The target was Fe2+ transport system protein A, from environmental samples.

Target sequence (possibly one domain of the protein): MTIPLSVTPPGAVAVVVDVDAGPGLRSRLMNMGFVAGARVRVLENGGGHLLVSVGEGPGRTVVLSRGAANKIIVEVETRPGPEKALR

Starting nanobody, numbered sequentially along the chain: QVQLQESGGGLVQPGGSLRLSCAASGSIFRTSILGWYRQDPGKGRELVALIDPNGDTYYAGSVKGRFTISRDNAKNTVYLEMSSLKPEDTAVYYCNAFVWVSPSSPDDFWGQGTQVTVSS

The two are predicted to dock like this:
């Protein structure tokens, strides 16, 4: 499922799908490594900021405002809710 | 466990308004992140709007300023107020709830969808 990065908890791993932002912010986020297909690991989410690792392996640690993280659309693997799991 | 039922879809003229409702049953509504997704024929499902348990919202750039998501915890209901509707908004709209049971993957629940058609 696709979600904004801002709603992912610490320990989550996600893949960037798009940066849904104006040209200036989009370019800045892409230059930090938030490009389609990039892997993102959430290290901290709180206090109005996210701390994430972006890229392969250990990646590059980036601090994002919650507003900037709201613009980064990611894909996460989901488990079916308990009702679906009973099928 | 969460069951979701959408309502309020229909046919509307360009520039018109609709209100979608999603009634939730189950014990985890208040702790879920709630959202609306839409799907055009022949396209993938697109995120439209989200609202978290704290009331913080997200909107896709294509709908920002025209759509408003809200939640009523007393009624276990999430709403999508749609205004200034365009033909491009034509889709099946799905209600979604998800909760992070573990950091690796969220558990997700989907409604059955409601059709919105914007046509002159």
């Amino acid at each position: 499922m696709t979600i904004p990065l801002s709603v992912t908890p610490p320990g989550a791993v996600a893949v960037v799908v798009d940066v849904d932002a104006g040209p200036g912010l989009r370019s800045r986020l892409m230059n930090m490594g938030f490009v389609a297909g990039a892997r993102v690991r959430v290290l901290e989410n709180g206090g109005g900021h996210l701390l994430v690792s972006v890229g392969e392996g250990p990646g590059r640690t980036v601090v994002l405002s919650r507003g900037a993280a709201n613009k980064i659309i990611v894909e996460v693997e989901t488990r079916p809710g308990p009702e679906k799991a009973l099928r | 466990q969460v069951q979701l039922q959408e309502s309020g879809g229909g046919l509307v003229q360009p520039g018109g308004s609709l209100r979608l409702s999603c009634a939730a049953s189950g014990s985890i509504f208040r702790t879920s992140i709630l959202g609306w997704y839409r799907q055009d024929p022949g396209k993938g499902r697109e995120l439209v709007a989200l609202i978290d348990p704290n009331g913080d919202t997200y909107y896709a750039g294509s709908v920002k300023g025209r759509f408003t998501i809200s939640r009523d915890n007393a009624k276990n209901t999430v709403y999508l107020e749609m205004s200034s509707l365009k033909p491009e908004d034509t889709a099946v709209y799905y209600c979604n709830a998800f909760v992070w049971v573990s950091p690796s993957s969220p558990d997700d629940f989907w409604g059955q969808g409601t059709q919105v058609t914007v046509s002159s």

All structures and binding outcomes described here were computed, not measured.

## Tyr58 and Asp108

The first variant put leucine in place of the binder's Tyr58 and threonine in place of Asp108. Tyr58, in CDR2, had packed against the target's Pro4, Asn70 and Ile73 and hydrogen-bonded to Asp20. Asp108, in CDR3, had touched target Thr78, paired backbones with Arg79 and Gly81, and formed a salt bridge with Lys84.

The variant ranked far worse than the starting design, which remained the template. It had no reliable pose. Losing the hydroxyl, the ring or the charge could each have mattered.

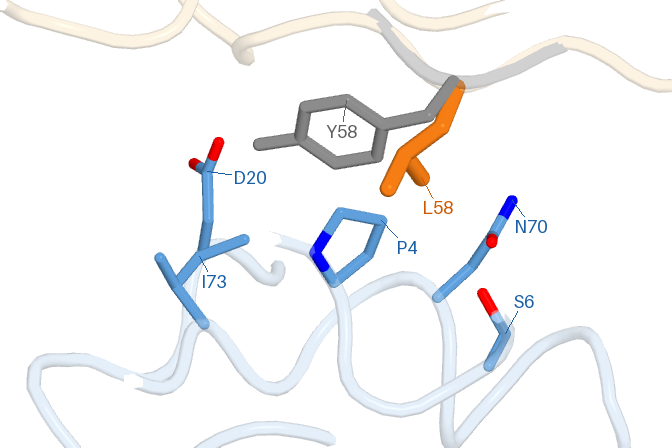
Leucine (orange) in place of Tyr58 (gray), with target Pro4, Asp20, Asn70 and Ile73 in blue. Throughout, dashed lines are the polar contacts of just the one model drawn; the description keeps to bonds found in a majority of the models.

## Ser105

Arginine went in place of Ser105, a CDR3 residue hydrogen-bonded to the backbone of target Glu77.

This was predicted to destabilize the complex. Arg105 found no lasting partner, the pose shifted, and contacts with target Ile3, Pro4 and Pro82 were lost elsewhere. The long side chain probably could not reproduce serine's short-range bond.

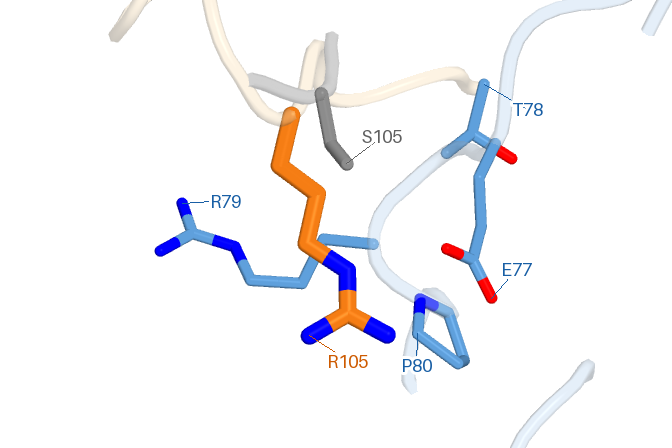
Arginine in place of Ser105, with target Glu77, Thr78 and Arg79.

## Ile33 and Phe98

This variant had leucine in place of Ile33 (CDR1) and glutamine in place of Phe98 (CDR3). Both original residues had touched target Val7, and Phe98 also Met1 and Ile3.

The modelled interface deteriorated sharply, leaving the binder's placement uncertain. A polar amide may have suited this hydrophobic patch poorly, though neither replacement was tested alone.

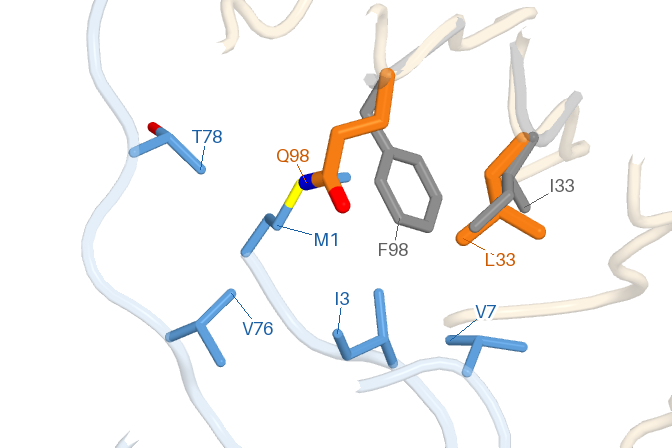
Leucine in place of Ile33 and glutamine in place of Phe98, with target Met1, Ile3 and Val7.

## Tyr58 and Phe98

Histidine in place of Tyr58 came with proline in place of Phe98. These binder rings had covered target Pro4, Asn70 and Ile73, and Met1, Ile3 and Val7, respectively.

The pair was predicted to be very harmful, and no dependable pose emerged. Histidine is shorter than tyrosine and proline constrains the backbone, so either could have disrupted the packing.

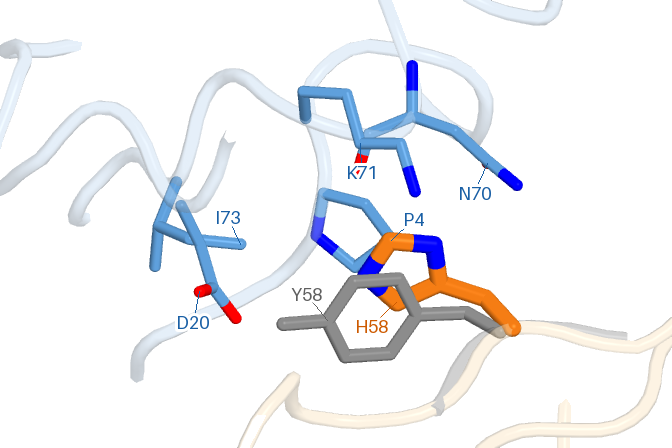
Histidine in place of Tyr58, with target Pro4, Asp20, Asn70 and Ile73.

## Pro106 and Phe109

CDR3 received aspartate in place of Pro106 and serine in place of Phe109. The proline had touched target Val76 and Thr78 and paired backbones with Arg79; the phenylalanine had lain against Gly81 and Pro82.

The variant ranked much worse and could not be placed with confidence. Both replacements removed nonpolar surface, plausibly loosening the hold on the target's C-terminal stretch.

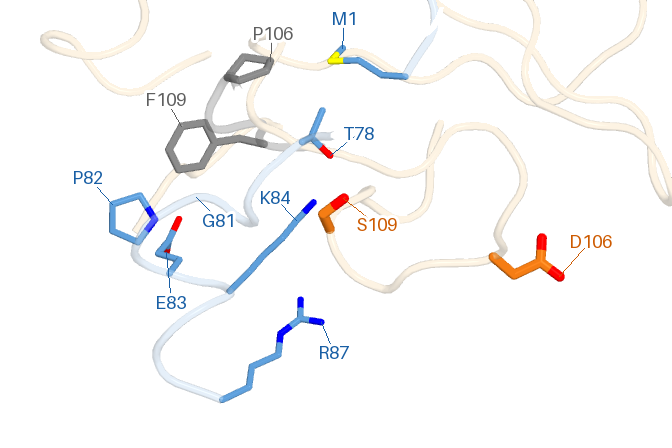
Aspartate in place of Pro106 and serine in place of Phe109, with target Thr78, Gly81 and Pro82.

## Leu50 and Pro103

Methionine went in place of both Leu50 (CDR2), which had touched target Pro4, and Pro103 (CDR3), which had touched Gly11.

Together they were predicted to destabilize the complex severely. With the pose uncertain, the cause was unclear, although methionine is more flexible than either original residue.

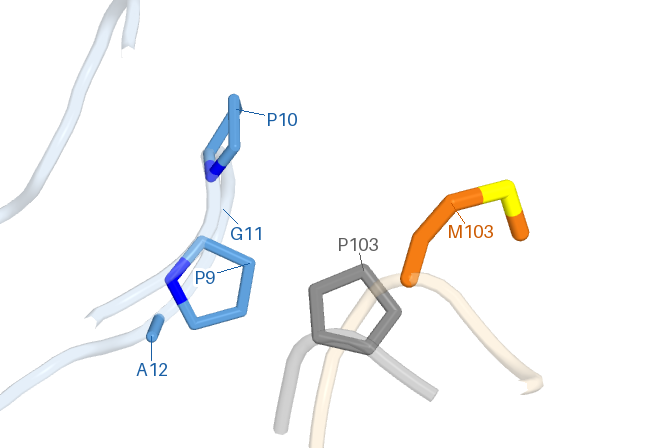
Methionine in place of Pro103, with target Pro10, Gly11 and Ala12.

## Asp107

Glutamate went in place of Asp107, a CDR3 residue that had only grazed target Arg79.

The modelled interface improved, and this variant became the template. Glu107 packed against target Arg79 and Gly81, probably because its extra methylene extended its reach while preserving the charge. Elsewhere, binder Leu50, Pro103 and Asp108 gained contacts with target Ile3, Ala12 and Met1, respectively, while a few others lapsed, including Ser105's hydrogen bond.

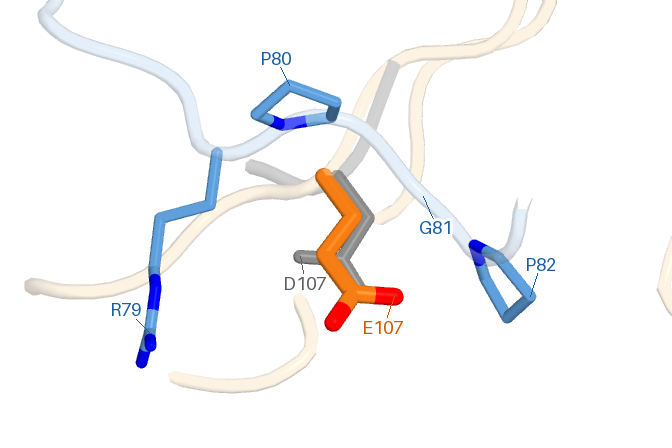
Glutamate in place of Asp107, with target Arg79 and Gly81.

## Ser102 and Pro106

Next came threonine in place of Ser102, which had no steady partner, and leucine in place of Pro106, which had met target Thr78 and the Arg79 backbone.

The ranking fell far below the template's, with no trustworthy pose. Proline's rigidity may have shaped CDR3, but the threonine could also have contributed.

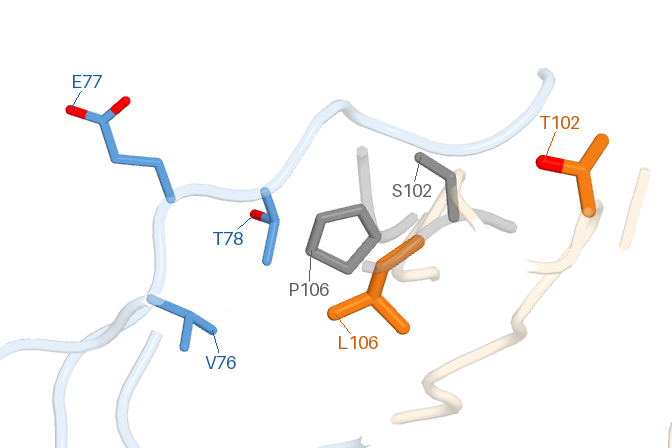
Threonine in place of Ser102 and leucine in place of Pro106, with target Val76, Glu77 and Thr78.

## Ser105 and Pro106

Arginine in place of Ser105 was combined with leucine in place of Pro106. The serine now only brushed target Arg79, while the proline held Thr78 and the Arg79 backbone.

The combination was predicted to be strongly harmful. Again no pose was convincing, consistent with a need for proline, although this arginine had already fared poorly alone.

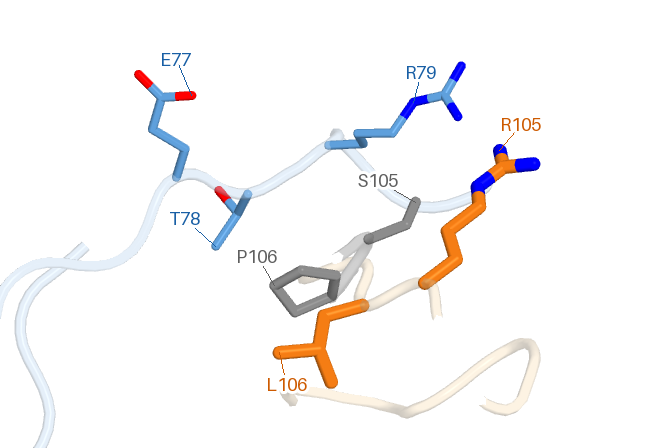
Arginine in place of Ser105 and leucine in place of Pro106, with target Glu77, Thr78 and Arg79.

## Tryptophan at 103

This variant had tryptophan in place of Pro103, which had nestled against the target's Pro10, Gly11 and Ala12.

It ranked far worse and lacked a well-defined pose. A compact, rigid residue probably suited this spot better than a bulky ring.

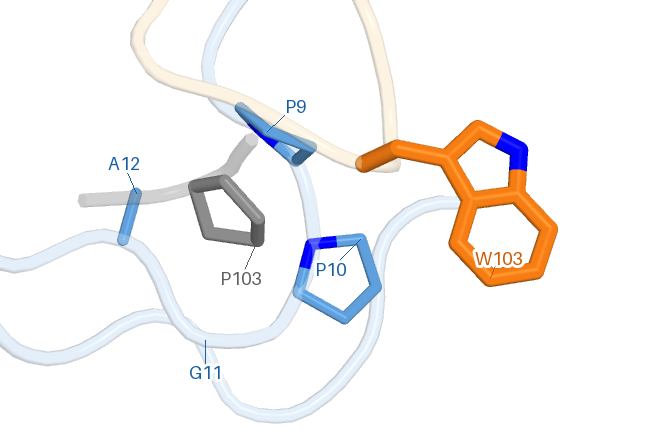
Tryptophan in place of Pro103, with target Pro10, Gly11 and Ala12.

## Leucine at 103

Leucine was then tried in place of Pro103, at the same target patch of Pro10 to Ala12.

The modelled interface deteriorated. Leu103 made no persistent contact, and binder Trp100 traded target Ile3 for Val7 and Pro10. Hydrophobicity alone seemed insufficient, suggesting that proline's shape mattered.

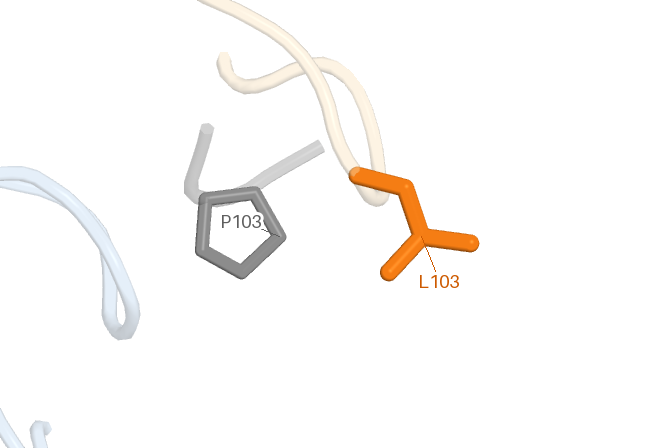
Leucine in place of Pro103, with no target residue close enough to be drawn.

## Leu50 and Pro106

Methionine went in place of Leu50, which had touched target Ile3 and Pro4, and histidine in place of Pro106, the partner of target Thr78 and Arg79.

The variant ranked worse, and its pose shifted. Met50 kept leucine's contacts. His106 still touched Thr78 but lost the backbone bond to Arg79, making it the likelier, though unproven, cause.

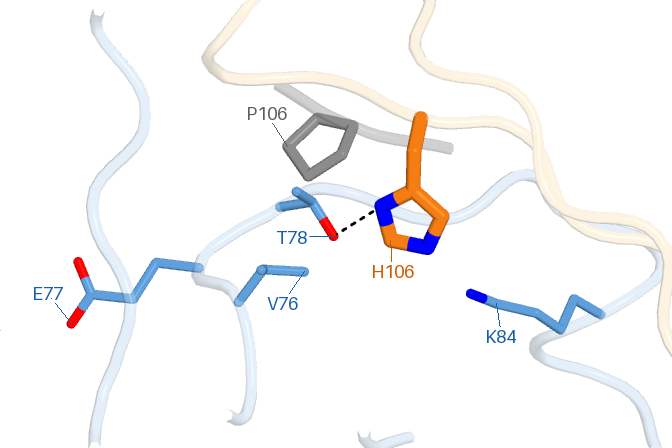
Histidine in place of Pro106, with target Val76, Glu77 and Thr78.

## Proline at 50

Proline went in place of Leu50, the binder residue resting on target Ile3 and Pro4.

This was predicted to destabilize the complex greatly, and the pose became uncertain. Proline has less reach and no backbone NH, so it may have disturbed both the packing and the binder's strand.

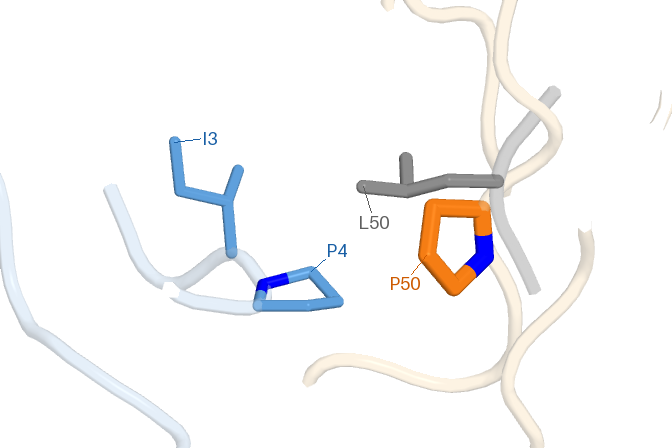
Proline in place of Leu50, with target Ile3 and Pro4.

## Asp108

Tyrosine went in place of Asp108, which had touched target Met1, hydrogen-bonded to Thr78 and paired backbones with Arg79 and Gly81.

The replacement was predicted to be harmful. Tyr108 packed against target Met1, Thr78, Arg79 and Pro80, but the hydrogen bonds disappeared. The added packing apparently did not make up for them.

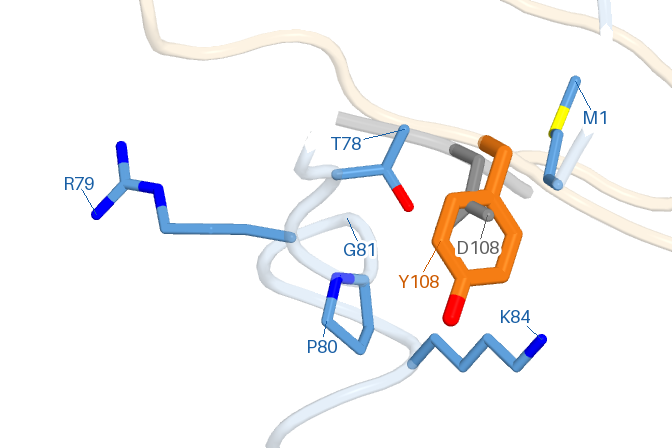
Tyrosine in place of Asp108, with target Met1, Thr78, Arg79 and Pro80.

## Ser32 and Val99

This variant carried leucine in place of Ser32 (CDR1) and tyrosine in place of Val99 (CDR3). Neither original residue had consistently touched the target.

The pair was predicted to be helpful and joined Glu107 in the template. Neither new side chain made steady target contact. The pose shifted: binder Leu47 gained target Pro4, while Ile33, Tyr37 and Leu50 lost their packing on Val7, Met1 and Ile3, respectively. These contacts did not explain the gain; an effect on loop shape was possible.

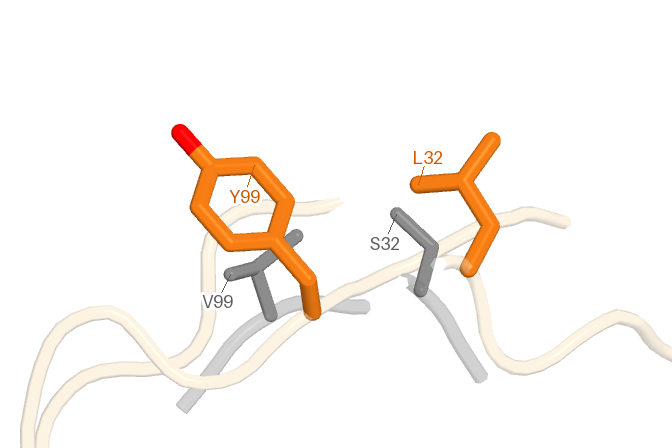
Leucine in place of Ser32 and tyrosine in place of Val99, with no target residue close enough to be drawn.

## Phe98

Arginine went in place of Phe98, which had packed against target Met1 and Ile3.

The variant ranked worse. Arg98 kept only Ile3, and although neighboring contacts partly recovered, binder Trp100 lost its hydrogen bond to the target's Val7 backbone. Like the earlier replacements here, arginine probably covered this nonpolar patch less well than an aromatic ring.

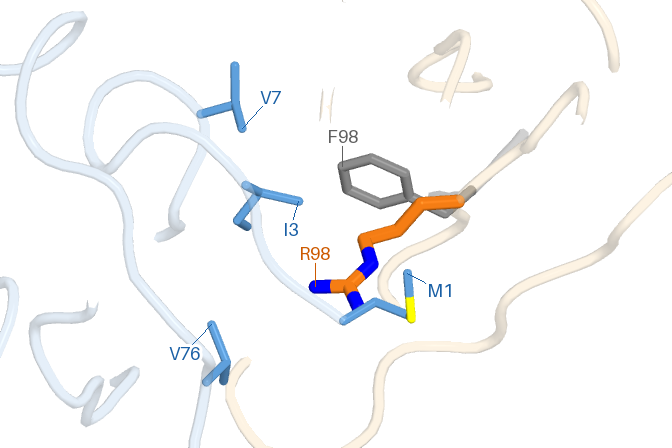
Arginine in place of Phe98, with target Met1, Ile3 and Val7.

## Leu50 and Tyr58

Glycine in place of Leu50 accompanied lysine in place of Tyr58. Both original residues had touched target Pro4, and the tyrosine also Asn70, Ile73 and Asp20.

The modelled interface deteriorated badly, with no credible pose. Stripping a side chain and a ring from around target Pro4 likely left it poorly covered.

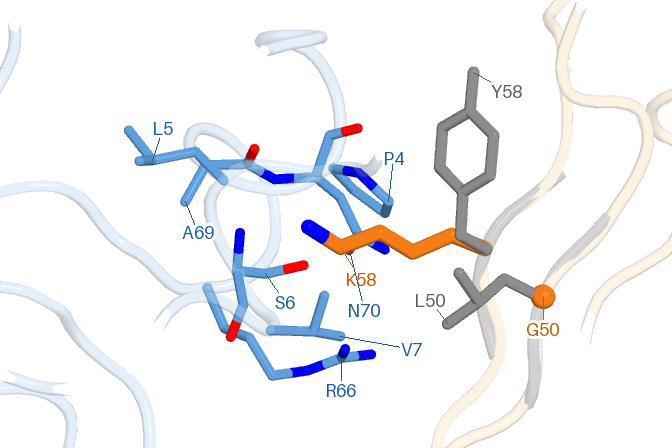
Glycine in place of Leu50 and lysine in place of Tyr58, with target Pro4, Arg66 and Asn70.

## Phenylalanine at 50

Phenylalanine went in place of Leu50, whose remaining partner was target Pro4.

The variant ranked far worse. Yet Phe50 still touched Pro4, and binder Asp52 and Asp56 gained salt bridges to target Arg66. The contacts did not account for the drop, though the results at this position suggested a preference for leucine's size and shape.

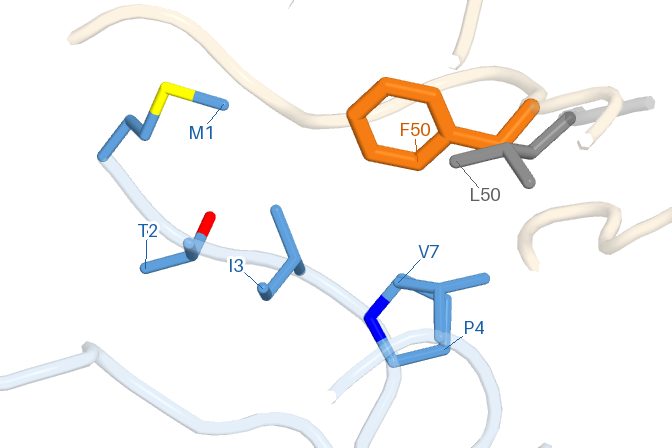
Phenylalanine in place of Leu50, with target Ile3, Pro4 and Val7.

## What the predictions favored

The best design had glutamate in place of Asp107, leucine in place of Ser32 and tyrosine in place of Val99. It ranked far better than the start, with a moderately confident predicted interface.

Final sequence: QVQLQESGGGLVQPGGSLRLSCAASGSIFRTLILGWYRQDPGKGRELVALIDPNGDTYYAGSVKGRFTISRDNAKNTVYLEMSSLKPEDTAVYYCNAFYWVSPSSPEDFWGQGTQVTVSS

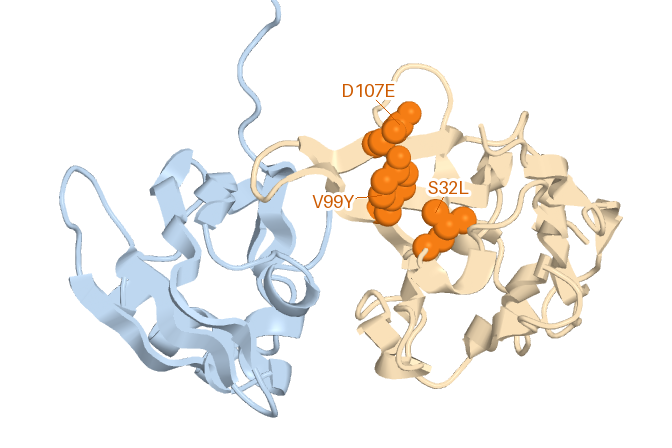
The final complex, with the target pale blue, the binder pale orange and the replaced side chains as orange spheres.

The predictions favored nonpolar cover for the target's Met1, Ile3 and Pro4, supplied by binder Leu47, Leu50, Phe98, Trp100 and Trp110. Trp100, never varied, also reached target Pro9, Val76 and the Val7 backbone. Binder Tyr58 offered both a ring for target Pro4, Asn70 and Ile73 and a hydrogen bond to Asp20, though it was only replaced alongside other residues.

In CDR3, the models preferred compact Pro103 against target Pro10 to Ala12, Ser105 over arginine, Asp108 over tyrosine and, less certainly, proline at 106. Glutamate outranked aspartate at 107, although its contacts did not persist in the final pose. The predictions argued against bulk at 103, proline or phenylalanine at 50, and polar or charged residues at 98. The gains came at binder positions that had made little or no contact, with the main packing residues left intact.